The target is the archaeal large ribosomal subunit protein uL29.

Target sequence: MVLLRNSEIMEMSEKVMQEKLIEMRKELLTEYTKLSAGGVAENAGKLSEMKKTIARIKTIGGIKGYKING

Starting nanobody, numbered sequentially along the chain: QVQLVESGGGLVQAGGSLRLSCAASGRTFSLYAMGWFRQAPGKEREIVGAINDFNERTYYADSVRGRVTISRDYAQNTVYLQMNSLKPEDTAVYYCAAGTSRDRRGILSESGYNYWGQGTQVTVSS

Co-folded model of the target and the binder:
């Protein structure tokens, strides 16, 4: 998964933001499951960047007045 | 990992239309740019068109511009290639691909794509 820049998030429609949140939360859950099983995340920073990206989408969606759930 | 399966290929007469489907399975469909490529016998595989992952902007090769349309269906995790006014030179194996590139140069290049389907044959008879 490639990091989303703020400029790219700003270009998203409400529908795209909703789909991205759904998929990113699924991916985040997968990474947590790997860590709980005693594995080492392929990228230790991947989890942190995923959380930051989710937060940015929610923040920008809120500024735009979108109703996104995820 | 994402798995891609193309369908909808077949034989069609020149001037006809055909819609190809690319069903994505696994995770992260909405997180990828999606591209369609084709390879005619004896030729290198070439871009047909692509759709990015964040604003749904589409890109098309000049050879097909105005005759094809790419669309996404998030509910079905499927990308479509609608082809109209088909010509015998459109005969090729058509491949669906998924990648993480977001700039024009990467999204139009094979190297911008990490996952590939096995292809579907399109044959346009004169």
């Amino acid at each position: 998964m490639v990091l989303l820049r703020n400029s790219e998030i700003m270009e998203m429609s409400e529908k795209v933001m909703q789909e991205k949140l759904i998929e990113m939360r699924k991916e985040l859950l997968t990474e947590y499951t790997k860590l709980s099983a005693g594995g080492v995340a392929e990228n230790a920073g991947k989890l942190s960047e995923m959380k930051k990206t989710i937060a940015r989408i929610k923040t920008i969606g809120g500024i735009k007045g979108y109703k996104i759930n995820g | 990992q994402v798995q891609l399966v193309e369908s909808g290929g077949g034989l069609v007469q020149a001037g006809g239309s055909l819609r190809l489907s690319c069903a994505a399975s696994g995770r992260t469909f909405s997180l990828y740019a999606m591209g369609w490529f084709r390879q005619a016998p004896g030729k290198e595989r070439e871009i047909v068109g692509a759709i990015n992952d964040f604003n749904e902007r589409t890109y098309y090769a000049d050879s097909v511009r105005g005759r094809v349309t790419i669309s996404r269906d998030y509910a079905q995790n499927t990308v479509y290639l609608q082809m109209n006014s088909l010509k015998p030179e459109d005969t090729a194996v058509y491949y669906c691909a998924a990648g993480t590139s977001r700039d024009r140069r990467g999204i139009l290049s094979e190297s911008g794509y990490n996952y590939w389907g096995q292809g579907t044959q399109v044959t346009v008879s004169s």

All structures and outcomes here come from computation, not from measurements of binding.

What follows from T to S at position 28 and N to G at position 55? The binder's T28, in CDR1, grazes target E23 and E27, while N55, in CDR2, hydrogen-bonds to target E11. The mutant is predicted to bind less well and has no reliable pose. Glycine cannot supply that side-chain bond, which may contribute.

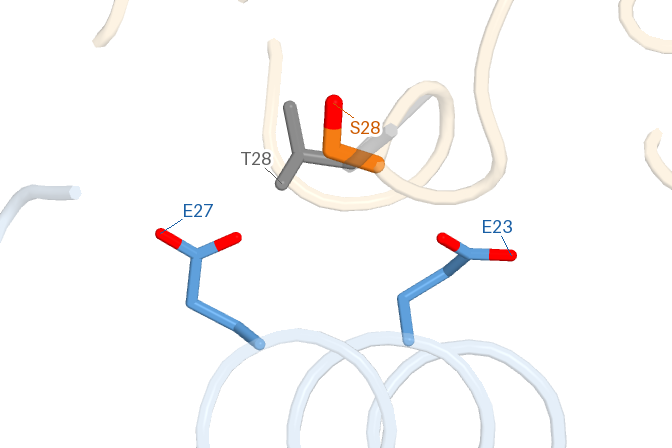
T to S at position 28 near target E23 and E27, with the old side chain gray, the new orange and target residues blue. Here and below, any dashes link polar atoms that lie close in one sampled model; only those that persist from model to model count as bonds in the text.

How does the binder fare with R to P at position 27, L to F at 31, N to L at 55 and T to S at 100? R27 skims target E23 and E27, L31 rests on E23 and M24, N55 bonds to E11, and T100, in CDR3, meets V2. The result is a predicted loss, with placement uncertain. Leucine cannot hydrogen-bond to target E11, and proline may distort CDR1.

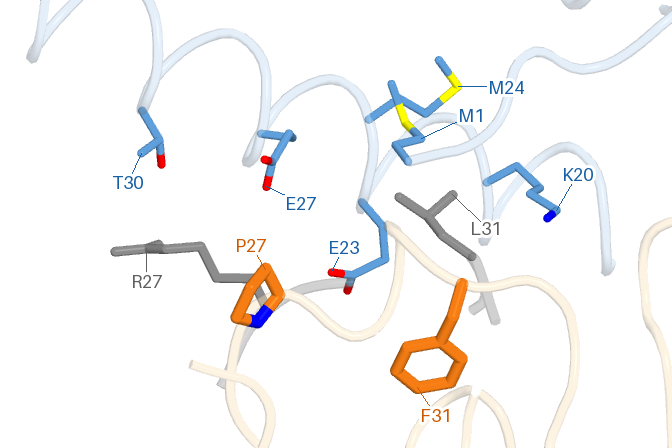
L to F at position 31 and R to P at 27, near target E23, M24 and E27.

What about N to A at position 55 with T to W at 100? The old residues touch target E11 and V2, respectively. This pair is predicted to weaken binding, and no dependable pose emerges. Either the missing amide or tryptophan's bulk could be responsible.

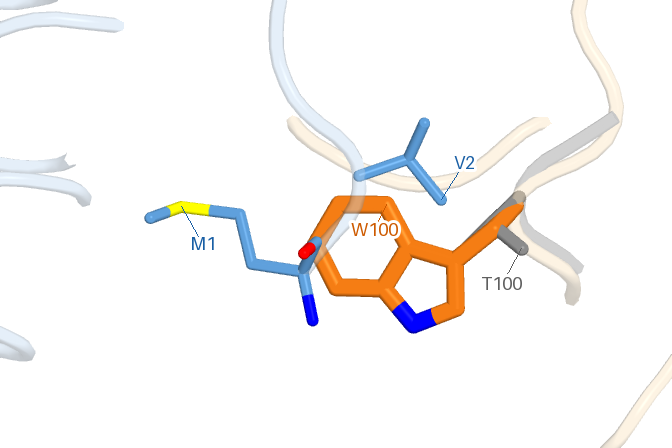
T to W at position 100, beside target M1 and V2.

Does it matter if R goes to I at position 27 and L to Y at 31? R27 only brushes the target, while L31 lies against its E23 and M24. Predicted binding is essentially unchanged, so the starting design remains the parent sequence. The pose is too uncertain to explain why.

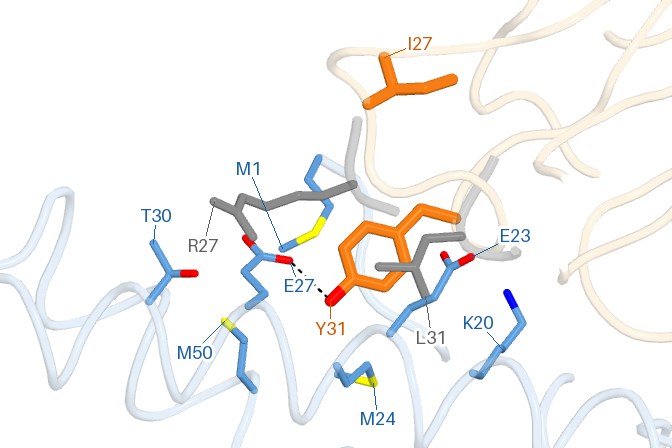
L to Y at position 31 and R to I at 27, near target E23, M24 and E27.

What comes of T to R at position 28 and L to M at 31? Both old residues lie by target E23, with T28 also near E27 and L31 on M24. The mutant is more likely to bind, by the model, and becomes the parent sequence. R28 forms a salt bridge with target E19 and leans on E23, while M31 meets K20 and E23. Binder S30 and E56 gain hydrogen bonds to target E19 and S13, although D53 loses some contact with K20. A positive charge plausibly suits this acidic helix face, but neither substitution is tested alone.

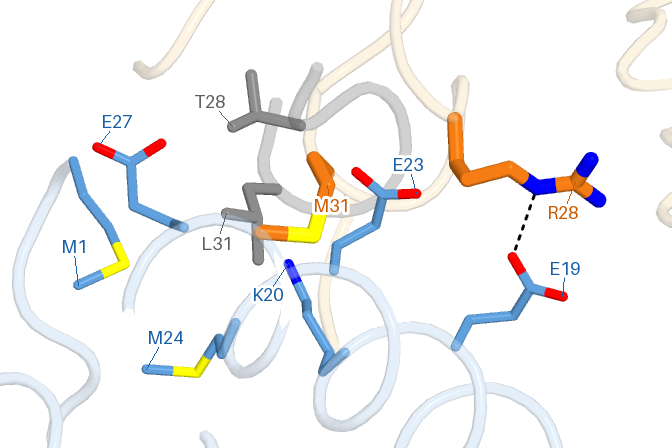
L to M at position 31 and T to R at 28, near target E19, K20 and E23.

What happens with R to F at position 28 and T to P at 100? R28 pairs with target E19, and T100 touches V2. The substitutions are predicted to impair binding. F28 lies on target E27 and bonds to E23 through its backbone, while P100 hardly reaches V2. Both the R28 salt bridge and one from binder R27 to target E23 disappear, probably costing more than the new packing returns.

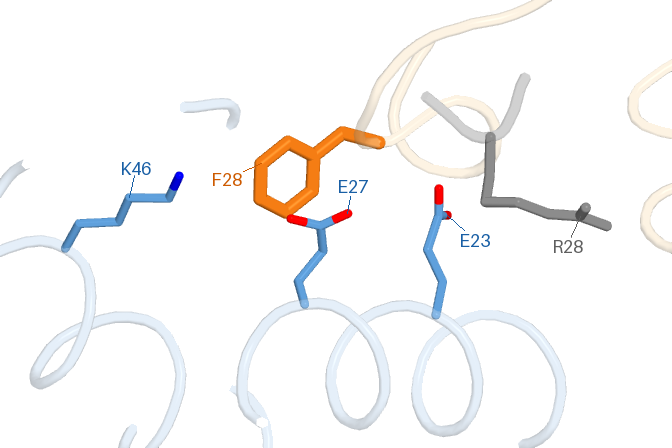
R to F at position 28, near target E23, E27 and K46.

Consider R to N at position 28, S to N at 30, E to V at 56 and T to M at 100: how does binding respond? R28 and S30 engage target E19, S30 also bonds to K20, E56 meets S13 and V16, and T100 touches V2. The predicted loss is large, with no trustworthy pose. Disturbing both partners of target E19 is one possible cause.

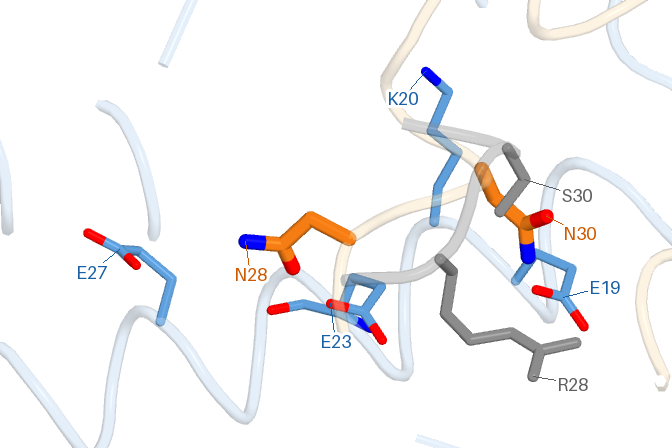
S to N at position 30 and R to N at 28, near target E19, K20 and E23.

And R to P at position 28, S to N at 30, F to R at 54 and E to D at 56? Besides the contacts just described, F54 packs against target E8, E11 and M12. The model finds this mutant far less likely to bind and cannot place it reliably. It gives up the charge at 28 and a hydrophobic contact at 54, and either may matter.

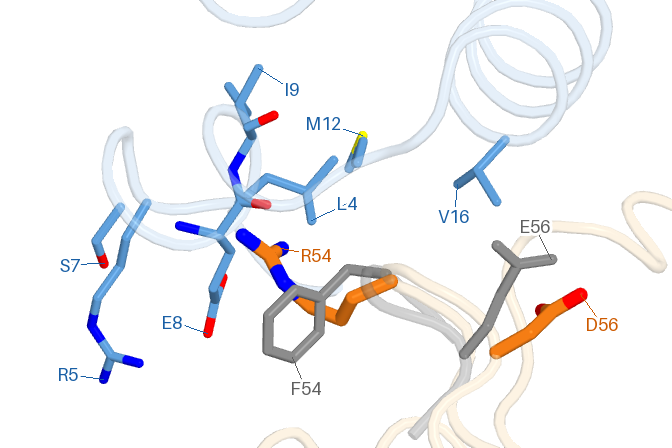
F to R at position 54 and E to D at 56, near target E8, M12 and V16.

What do R to N at position 28 and N to K at 55 do together? The old side chains pair with target E19 and E11. They are predicted to weaken binding sharply, leaving the pose unresolved. Lysine near target E11 evidently does not offset removing R28, and may itself fit poorly.

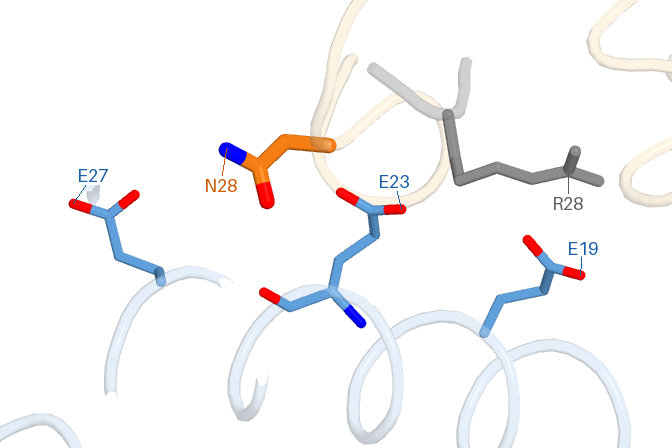
R to N at position 28, near target E19, E23 and E27.

Where do R to T at position 28, M to L at 31, E to D at 56 and D to S at 103 lead? R28 reaches target E19, M31 meets K20 and E23, E56 bonds to S13, and D103 has no lasting contact. This is a predicted loss. T28 hydrogen-bonds to target E23, L31 packs only there, D56 grazes V16, and S103 stays clear. The salt bridges from binder positions 27 and 28 vanish again, a likely reason.

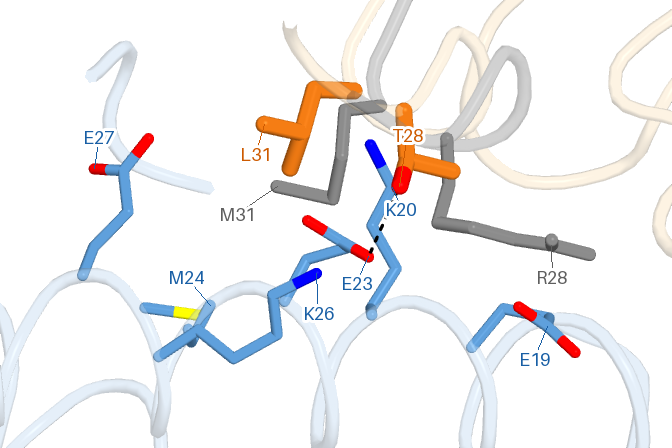
M to L at position 31 and R to T at 28, near target E19, K20 and E23.

What is the effect of S to L at position 30, N to R at both 52 and 55, and E to D at 56? S30, N55 and E56 hydrogen-bond to target E19, E11 and S13, while N52 has no steady partner. Predicted binding falls steeply, and no pose is credible. Larger side chains may crowd the interface despite the added positive charge.

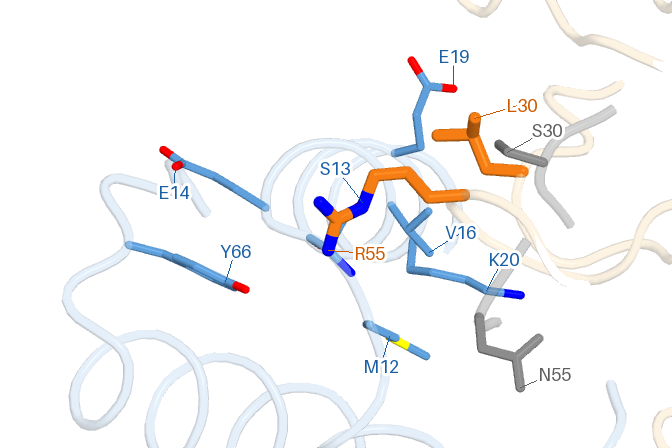
S to L at position 30 and N to R at 55, near target M12, V16 and E19.

How about F to H at position 54 with N to D at 55? F54 covers target E8, E11 and M12, and N55 bonds to E11. The pair is predicted to impair binding severely, with the pose in doubt. Aspartate may repel target E11, and histidine offers M12 a more polar partner.

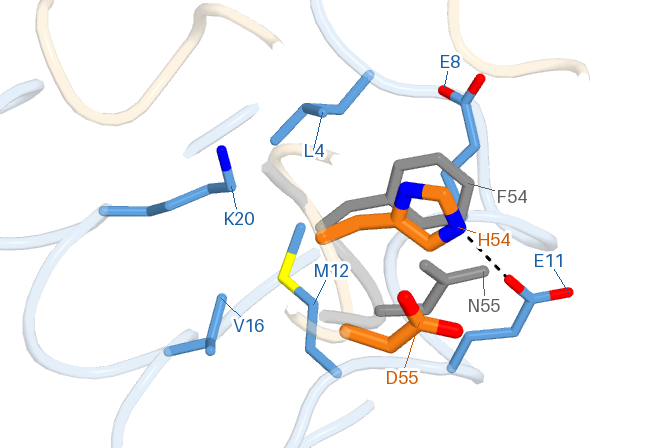
F to H at position 54 and N to D at 55, near target E8, E11 and M12.

What results from R to H at positions 27 and 102, S to Y at 30 and D to F at 53? R27, R102 and D53 form salt bridges with target E23, E8 and K20, respectively. R102 also bonds to the backbone of target L3, and S30 to E19. The mutant is much less likely to bind, by the model, and lacks a dependable pose. Mostly neutral histidine probably substitutes poorly for arginine beside glutamates.

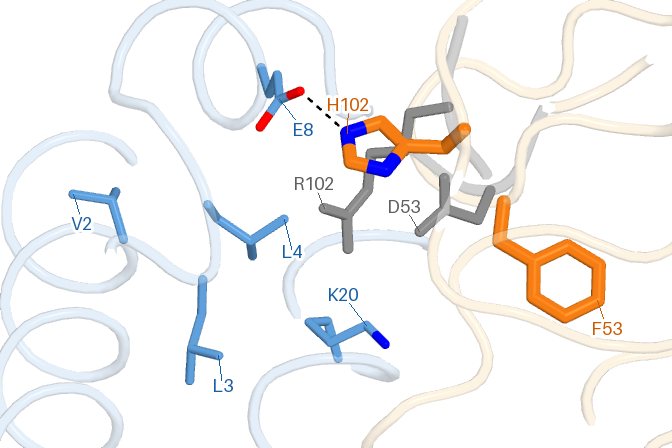
R to H at position 102 and D to F at 53, near target L3, E8 and K20.

What if D goes to L at position 53 and F to I at 54? D53 pairs with target K20, and F54 sits on E8, E11 and M12. This mutant brings a predicted gain and becomes the parent sequence. The pose shifts: I54 packs against target L4, E8 and M12, while L53 just brushes V16. Binder R27 trades target E23 for E31, nearing the like charges of K34 and K46, and S30 releases E19. Isoleucine may fit the hydrophobic patch better, and the bridge to K20 appears dispensable.

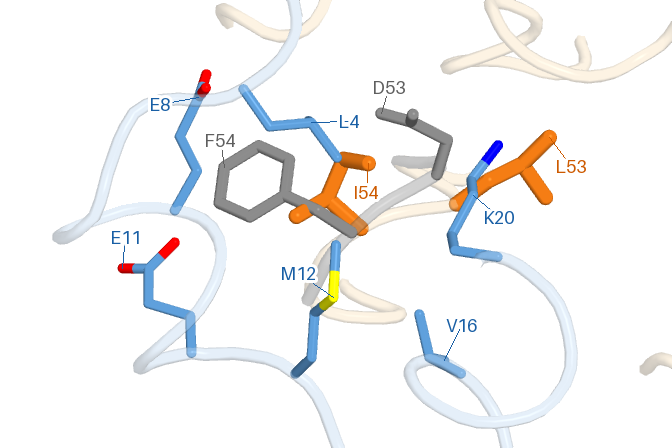
F to I at position 54 and D to L at 53, near target L4, M12 and K20.

What do F to Y at position 29, Y to F at 32, E to D at 56 and R to K at 102 bring? F29 lies on target E23, M24, E27 and K46, Y32 meets L3 and L4, E56 bonds to S13, and R102 engages L3 and E8. The set is predicted to strengthen binding and is carried forward. Y29 adds a hydrogen bond to target K46, and F32 trades its bond to L3 for packing against L3, L4 and K20. K102 keeps both partners with less charge conflict near target R5, while D56 makes little contact. The relocated hydroxyl may help, though credit cannot be divided.

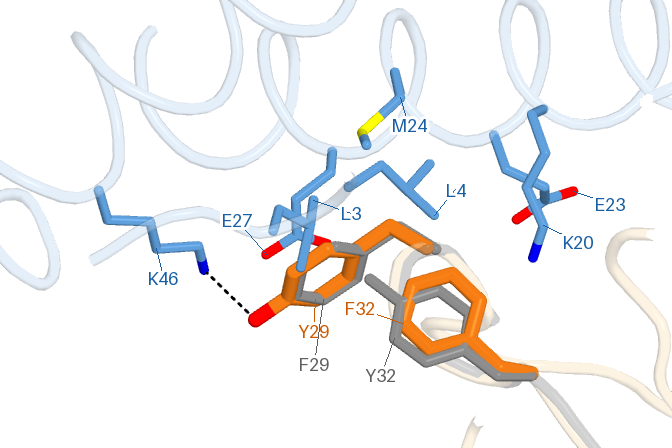
F to Y at position 29 and Y to F at 32, near target L3, L4, M24 and K46.

How does binding respond to R to S at position 28 and Y to R at 29? R28 now bridges target E19 and E23, and Y29 contacts M24, E27 and K46. A large predicted loss follows, with no reliable pose. Serine cannot form those bridges, and R29 may repel target K46.

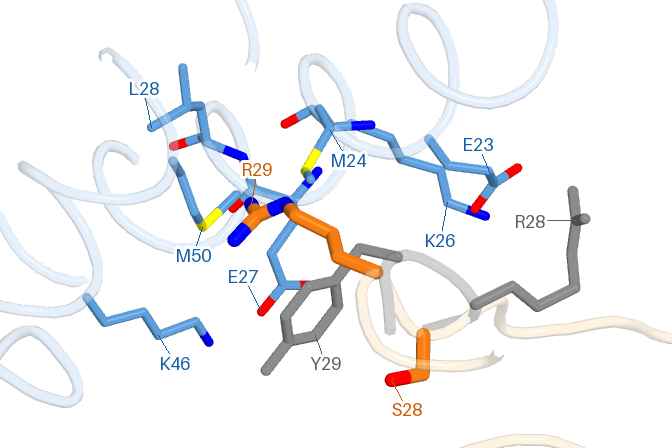
Y to R at position 29 and R to S at 28, near target E23, M24 and K46.

The best design keeps R28, Y29, M31, F32, L53, I54, D56 and K102. It has a confidently modelled interface and is predicted to bind far better than the start.

Final sequence: QVQLVESGGGLVQAGGSLRLSCAASGRRYSMFAMGWFRQAPGKEREIVGAINLINDRTYYADSVRGRVTISRDYAQNTVYLQMNSLKPEDTAVYYCAAGTSKDRRGILSESGYNYWGQGTQVTVSS

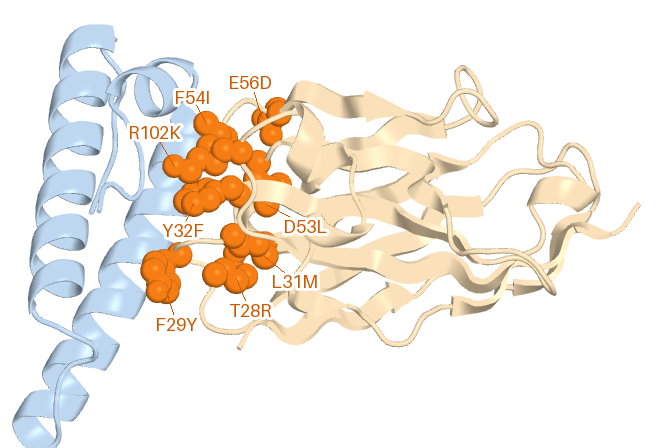
The final complex, with the target pale blue, the binder pale orange and substituted side chains as orange spheres.

The predictions favor positive binder side chains facing the target's glutamates: R27 by E27 and E31, R28 by E19 and E23, and K102 by E8. They also favor hydrophobic F32 and I54 against the target patch of L3, L4 and M12, Y29 against M24 and K46, and N55 bonding to E11. They argue against removing the charge at binder position 28, enlarging S30, replacing N55 or making position 54 polar, although each of these is tested only alongside other substitutions.